Client: The target is the lipoprotein SmpA/OmlA domain-containing protein from Vibrionales.

Target sequence: MRIIILALAALTAACSSQISSTEEHIQQYIGSNITDVQERYLTERSRPISFWESRNYAWVETQNALDNGYTLHAFKNPLRDCTINWVVNASGVIESGSPSGTMCSP

Starting nanobody: QVQLVESGGGLVQAGGSLRLSCAASGFTFSEYLMYWYRQAPGKEREWVAAISPSGLFQRYADSVKGRFTISRDNAKNTVYLQMNSLKPEDTAVYYCNVLEVDSALRLYKYWGQGTQVTVSA

Computed backbone of the complex, before any changes:
């Protein structure tokens, strides 16, 4: 299962050079304000759901307090098993991000 | 227990190069973003670079873009910082860093001991 997923992910990344991977999106927002990803992900808009198709939807946010004024912002995709977990400091700056779930794009 | 050990620092002339290494253990290295920070005397620790878990994507502070390159070798659990065209203002203790949130929503920031880089004019 995991080996097949990795091979498929490599092929889809090569075929979808215009669509940023989840890892690439997370990296580009390190050091940005959380409001930038909230605007991008929580606003309803046309988004790819496969290589061939797009749909209008918004991601769904939940927030949980962490230590020292940090907040965990979980952005859940409503259409597939993918959550992006943003670790945000007291100033609203994204210090880390990680995907969870089996269906985040590579 | 998470452990980060930096090495490769030293004294170098301006315009020179150094390569730092950070050996990591105690966690699944390939699943985490890794960072380099630095701290000059009398200044706050500042972010230098970040690298994604796969190693495919990097970010740099403006002050080091085009001169420094972050990389990782997931088979060796090691992150690197190649520093070229070094300037006296790059003089600092350099730290690698990883950030973890556990299942109880506790935040851990892990640091190595640091490695000194000194750039003489």
């Amino acid at each position: 299962m995991r080996i097949i997923i990795l091979a498929l992910a490599a092929l889809t990344a090569a075929c979808s050079s215009q669509i940023s991977s989840t890892e690439e999106h997370i990296q580009q927002y390190i050091g940005s304000n959380i409001t930038d990803v909230q605007e991008r992900y929580l606003t309803e808009r046309s988004r790819p759901i496969s290589f061939w198709e797009s749909r209008n939807y918004a991601w769904v946010e939940t927030q949980n307090a962490l230590d020292n004024g940090y907040t965990l912002h979980a952005f859940k995709n409503p259409l597939r098993d993918c959550t992006i977990n943003w670790v945000v400091n007291a100033s609203g700056v994204i210090e880390s991000g990680s995907p969870s779930g089996t269906m985040c794009s590579p | 227990q998470v452990q980060l050990v930096e090495s490769g620092g030293g004294l170098v002339q301006a315009g020179g190069s150094l390569r730092l290494s950070c050996a990591a253990s105690g966690f699944t290295f390939s699943e985490y973003l890794m960072y380099w920070y630095r701290q000059a005397p009398g200044k706050e620790r500042e972010w230098v670079a970040a690298i994604s878990p796969s190693g495919l994507f990097q970010r740099y502070a403006d002050s080091v873009k085009g001169r420094f390159t972050i990389s990782r070798d997931n088979a060796k659990n090691t992150v690197y910082l190649q520093m070229n065209s070094l300037k006296p203002e790059d003089t600092a203790v350099y730290y690698c860093n990883v950030l973890e949130v556990d299942s109880a929503l506790r935040l851990y920031k892990y640091w190595g001991q640091g490695t000194q880089v000194t750039v003489s004019a």

Consultant: Every structure and every effect on binding discussed here is a computed prediction, not a measurement.

Client: Numbering each chain sequentially, what does the nanobody do with L33I in CDR1 plus L99R in CDR3?

Consultant: Predicted affinity decreases, so the starting design remains the parent. L99 originally rests against target E95 and S96. The variant docks differently, with R99 at target Q28 and R40, and I33 at target Y29. Neither substitution can be blamed individually.

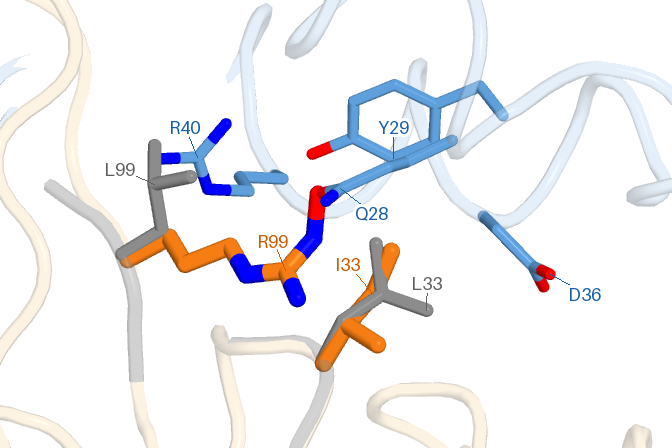
L33I and L99R near target Q28, Y29 and R40, with the parent overlaid on the variant's pose, old side chains gray, new ones orange and target residues blue. The close-ups each come from a single predicted structure, whose polar contacts are dashed; only those that persist from model to model count as bonds in the text.

Client: What about F57N in CDR2?

Consultant: It brings a large predicted loss. The F57 ring lies along the target helix at E23, E24 and Q27, and with asparagine no reliable complex emerges. A small amide probably cannot cover that surface.

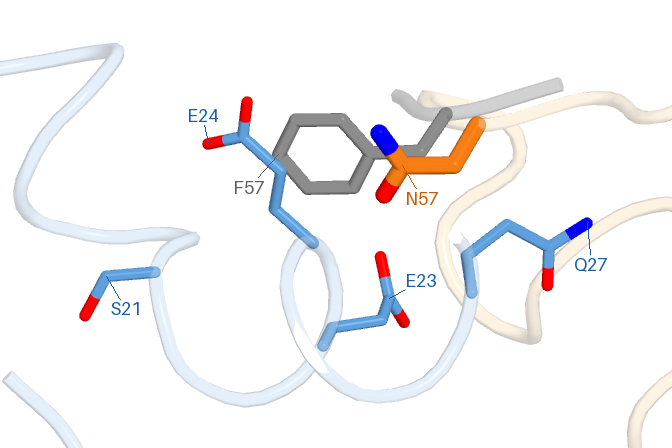
F57N with target E23, E24 and Q27.

Client: And A50H, also in CDR2?

Consultant: This is predicted to be beneficial, and the variant becomes the parent. Alanine hydrogen-bonds to target Q27 through its backbone, whereas histidine uses its side chain and also touches target I30. That reach may outweigh the contacts binder R59 gives up at Q28 and I30.

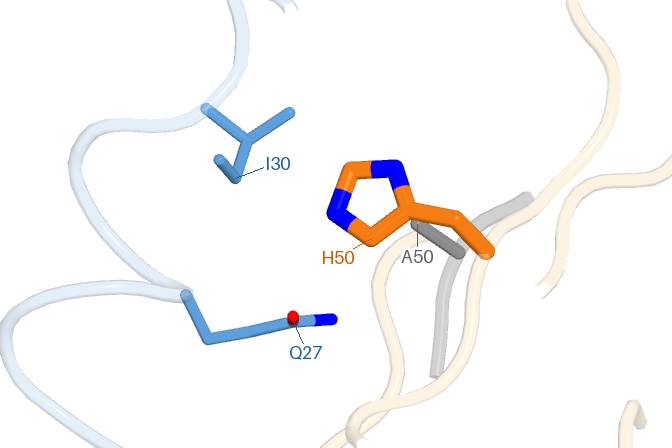
A50H with target Q27 and I30.

Client: How does P53R fare in the same loop?

Consultant: It comes out behind in the prediction. Proline sits against target E23, while arginine touches target P99 instead, without pairing with the glutamate. Losing proline's rigidity may also hurt.

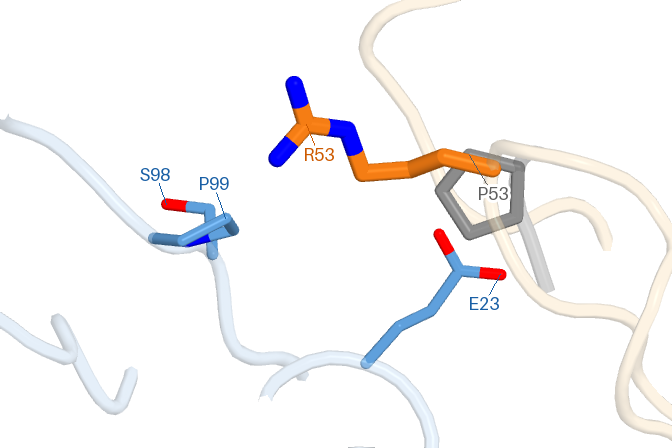
P53R with target E23, S98 and P99.

Client: What happens with F57R?

Consultant: Predicted affinity decreases sharply. The parent's ring covers target S20, E23, E24 and Q27, but the variant has no dependable placement. Despite the nearby glutamates, a flat aromatic face seems to matter more than positive charge.

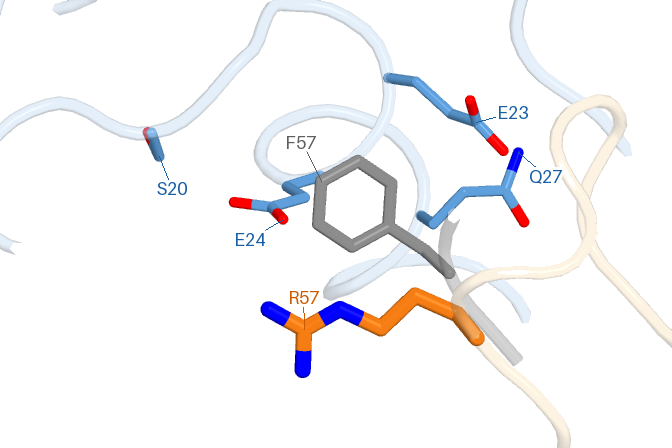
F57R with target S20, E23, E24 and Q27.

Client: And S52Q in CDR2?

Consultant: That is predicted to be deleterious. Serine hydrogen-bonds to target E23, whereas the longer glutamine bonds to target Q27. Binder P53 also loses touch with E23, suggesting that a short side chain seats this loop better.

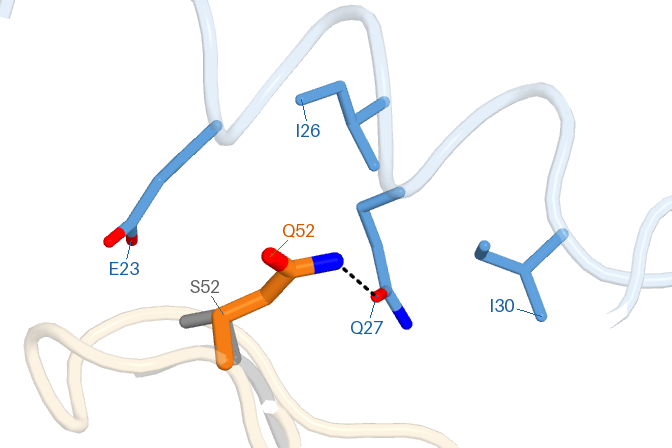
S52Q with target E23, Q27 and I30.

Client: What does L99N do?

Consultant: The result is a predicted loss. Leucine's contact with target E95 disappears and the nanobody repositions, with asparagine bonding to target Q28 and R40. A nonpolar side chain here may help maintain the parent's orientation.

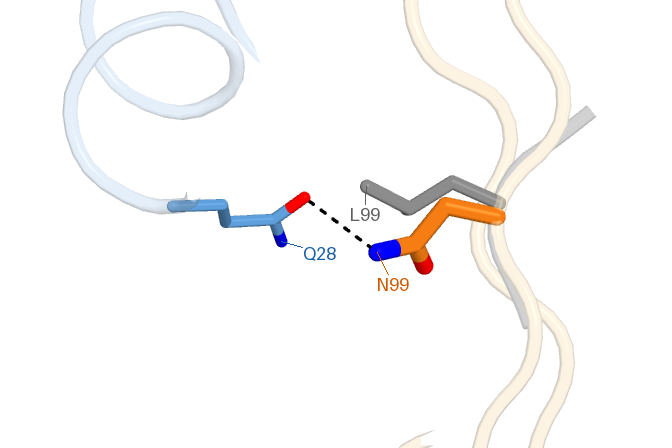
L99N near target Q28, with the parent overlaid on the variant's pose.

Client: How about K109R in CDR3?

Consultant: It comes out far behind in the prediction. Both residues hydrogen-bond to target Y70 and form a salt bridge with target E95, but only lysine also nestles against the tyrosine. The bulkier arginine may fit poorly, though the contacts hardly explain so large a drop.

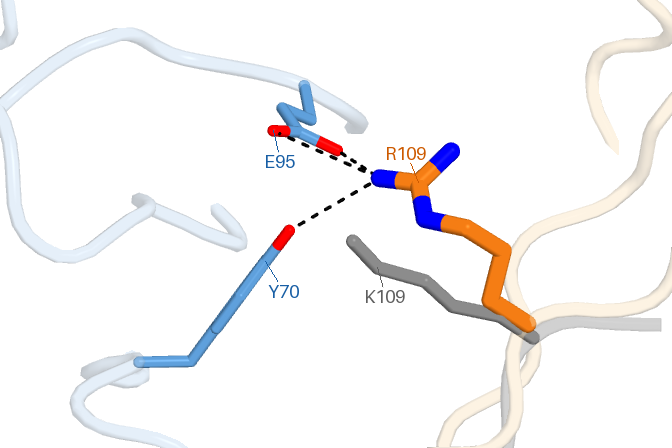
K109R with target Y70 and E95.

Client: What about L33I alone?

Consultant: Predicted affinity increases, making this the new parent. Leucine touches target I30 and S96, while isoleucine keeps only I30. Its branching may fit better, but the contacts don't explain the gain. The earlier loss with L99R now seems more attributable to the arginine, although the parent differed.

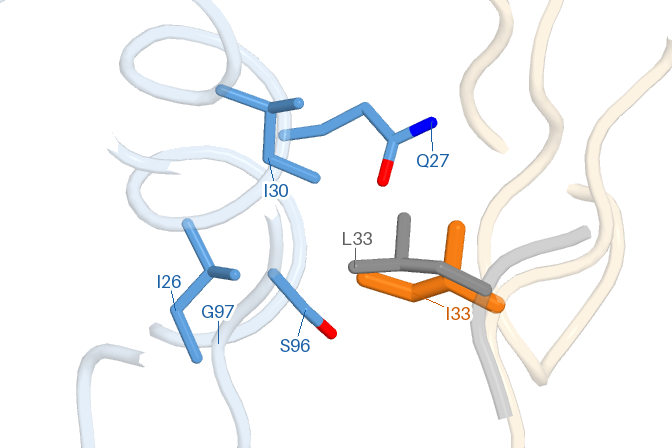
L33I with target I30, S96 and G97.

Client: And Y35K in CDR1 together with the reversion H50A?

Consultant: The pair gives a predicted gain, and both substitutions carry forward. Lysine keeps tyrosine's hydrogen bond to the backbone of target E95 and adds a salt bridge to its side chain. Alanine still touches target I30 and bonds to Q27 through its backbone, while binder S52 gains contact with Q27. The charge pairing is a plausible cause, but this variant doesn't isolate it.

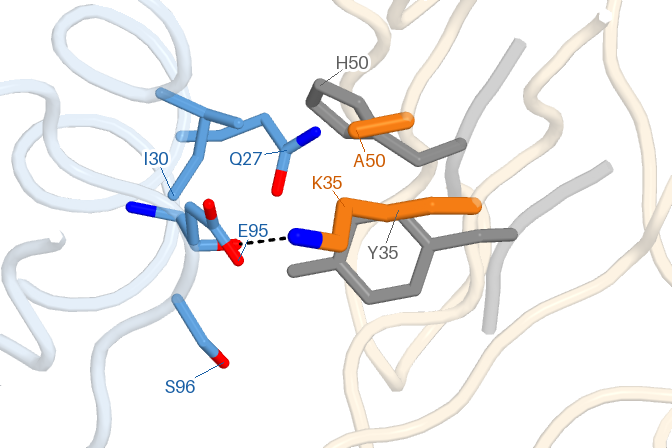
Y35K and H50A with target Q27, I30 and E95.

Client: What does P53H do to that parent?

Consultant: Predicted affinity decreases. Histidine trades proline's snug contact with target E23 for backbone-mediated hydrogen bonds to target E23 and G97. Elsewhere, K35 loses its salt bridge and A50 leaves target I30, so the larger ring may disturb the wider fit.

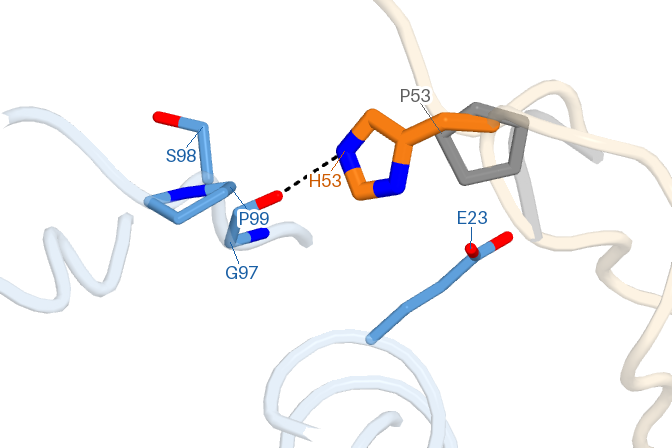
P53H with target E23, G97 and P99.

Client: How does R106M in CDR3 compare?

Consultant: It is predicted to be deleterious. Either side chain only grazes target D67, but neighboring binder L107 loses its backbone hydrogen bond to that aspartate. Arginine may help indirectly, through loop shape or attraction to the negative charge.

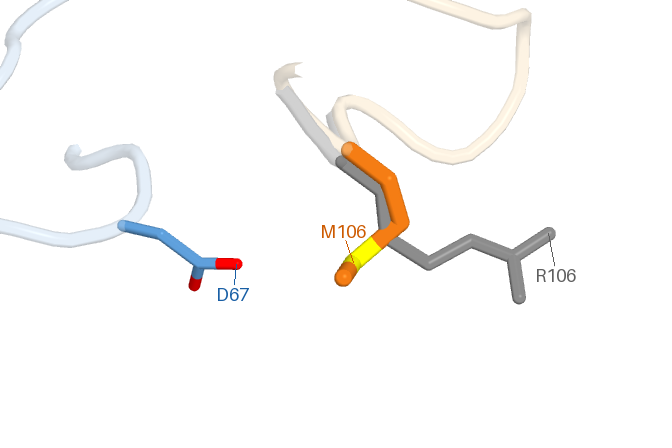
R106M with target D67.

Client: What about V101G with L105Q, both in CDR3?

Consultant: Together they give a large predicted loss. V101 rests on target L66 and L105 on target N64, and the variant has no trustworthy binding arrangement. Stripping nonpolar surface from this strand is a likely cause, though each substitution's share is unknown.

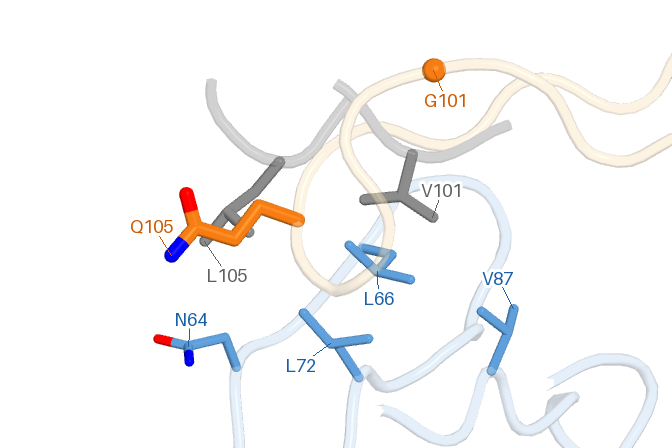
V101G and L105Q near target N64 and L66, with the variant overlaid on the parent's pose.

Client: And Q58P in CDR2?

Consultant: It is predicted to be neutral, and the parent stays. Both residues merely brush target Q27. The K35 salt bridge disappears and other contacts shuffle without net effect, which cautions against crediting too much to that bridge.

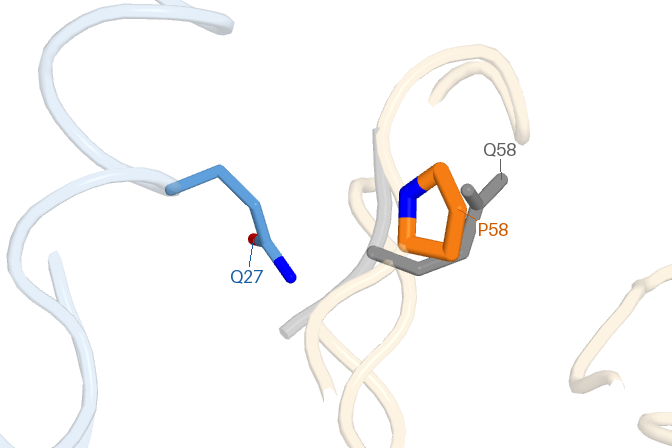
Q58P with target Q27.

Client: What is the effect of S54R in CDR2?

Consultant: The variant comes out behind in the prediction. Serine bonds to target E23 through both backbone and hydroxyl. Arginine keeps the backbone bond and forms a salt bridge, but a long, flexible side chain may be a poor exchange for the compact hydroxyl.

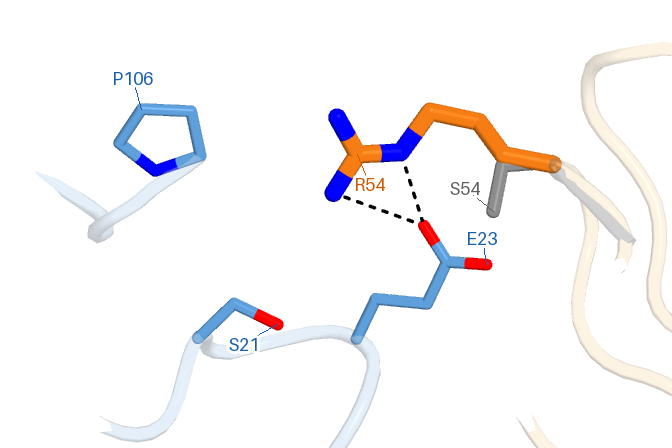
S54R with target S21 and E23.

Client: How about L107R in CDR3?

Consultant: Predicted affinity decreases steeply. Leucine leans on target Y70 while its backbone bonds to target D67, and arginine leaves the docking uncertain. A charged group probably suits this nonpolar contact poorly.

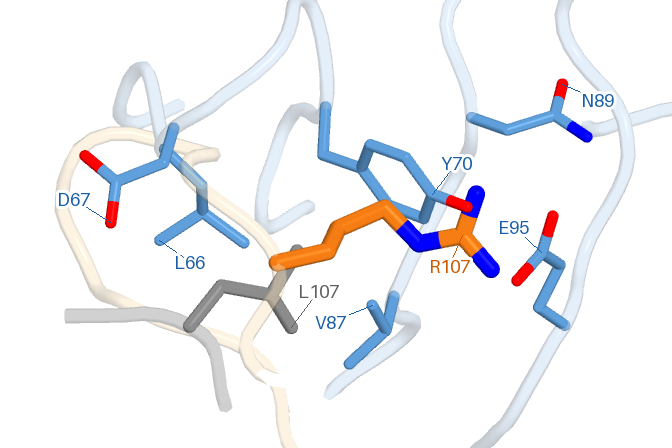
L107R near target L66, D67 and Y70, with the variant overlaid on the parent's pose.

Client: And A50V with L107Y?

Consultant: That combination is predicted to be strongly deleterious, with no credible complex. Both substitutions add bulk, at the contacts with target I30 and Y70 respectively. Either could be responsible, although histidine's earlier gain shows that size alone need not be a problem at position 50.

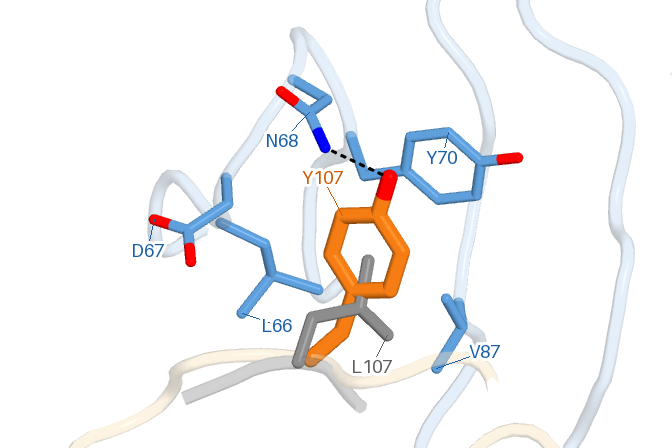
L107Y with target L66, D67 and Y70.

Client: What about P53I with V101H?

Consultant: There is a large predicted loss. Isoleucine still touches target E23 and adds target P99, while histidine leaves target L66 for L72. Binder K35, A50 and R59 lose contacts too. Other replacements of P53 also fall behind, but the blame here cannot be divided.

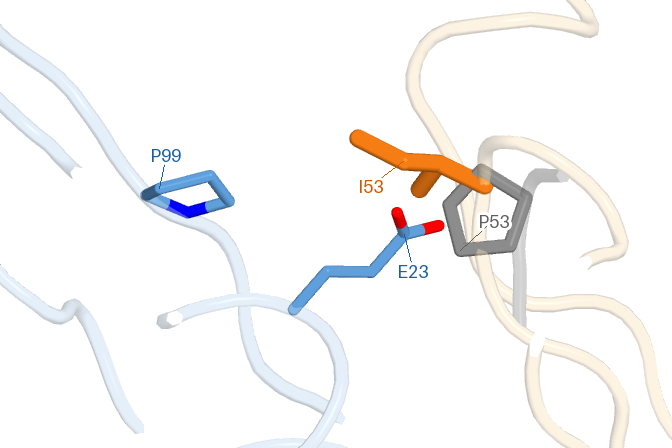
P53I with target E23 and P99.

Client: And L99R alone?

Consultant: It comes out far behind in the prediction. Leucine lies against target E95, and with arginine no convincing placement remains, despite the opposite charges. As with asparagine, losing the nonpolar contact seems to unsettle the interface.

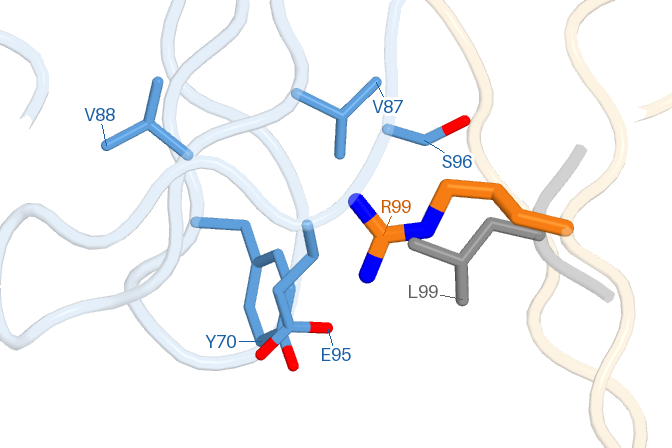
L99R near target Y70, E95 and S96, with the variant overlaid on the parent's pose.

Client: Which design is best overall?

Consultant: The one carrying L33I and Y35K, with position 50 back to alanine. Its predicted affinity is far above the start's, and its interface is modelled with confidence.

Final nanobody: QVQLVESGGGLVQAGGSLRLSCAASGFTFSEYIMKWYRQAPGKEREWVAAISPSGLFQRYADSVKGRFTISRDNAKNTVYLQMNSLKPEDTAVYYCNVLEVDSALRLYKYWGQGTQVTVSA

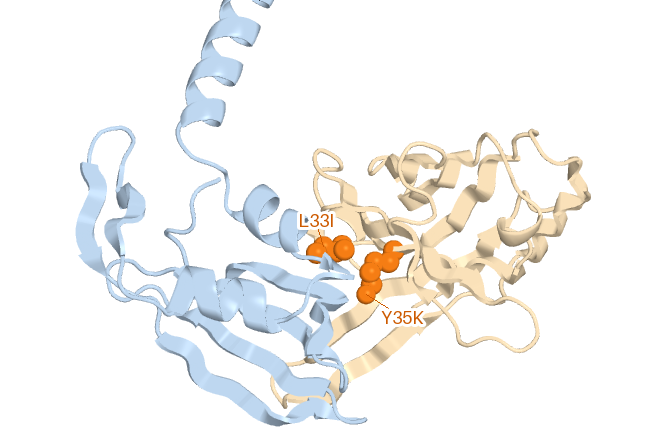
The final complex, with the target pale blue, the binder pale orange and side chains differing from the start as orange spheres.

Client: What does this target want from a binder?

Consultant: Along the target helix at E23, E24 and Q27, the predictions favor an aromatic F57, small hydrogen-bonding S52 and S54, and a compact P53. Binder R59 bonds to target Q28, I30 and S32, though no variant tests it. Target I30 suits isoleucine at binder position 33, with alanine or histidine workable at 50.

At target E95, they favor nonpolar L99 alongside K35, whose benefit appears only in combination with H50A. Target N64, L66 and Y70 are met by nonpolar L105, V101 and L107, with lysine preferred at 109 and arginine at 106.

The predictions argue against lengthening the CDR2 serines, replacing P53, or making the nonpolar contacts polar. Above all, avoid adding arginine just because an acidic residue is near: at binder positions 53, 54, 57, 99, 107 and 109, it lowers predicted affinity.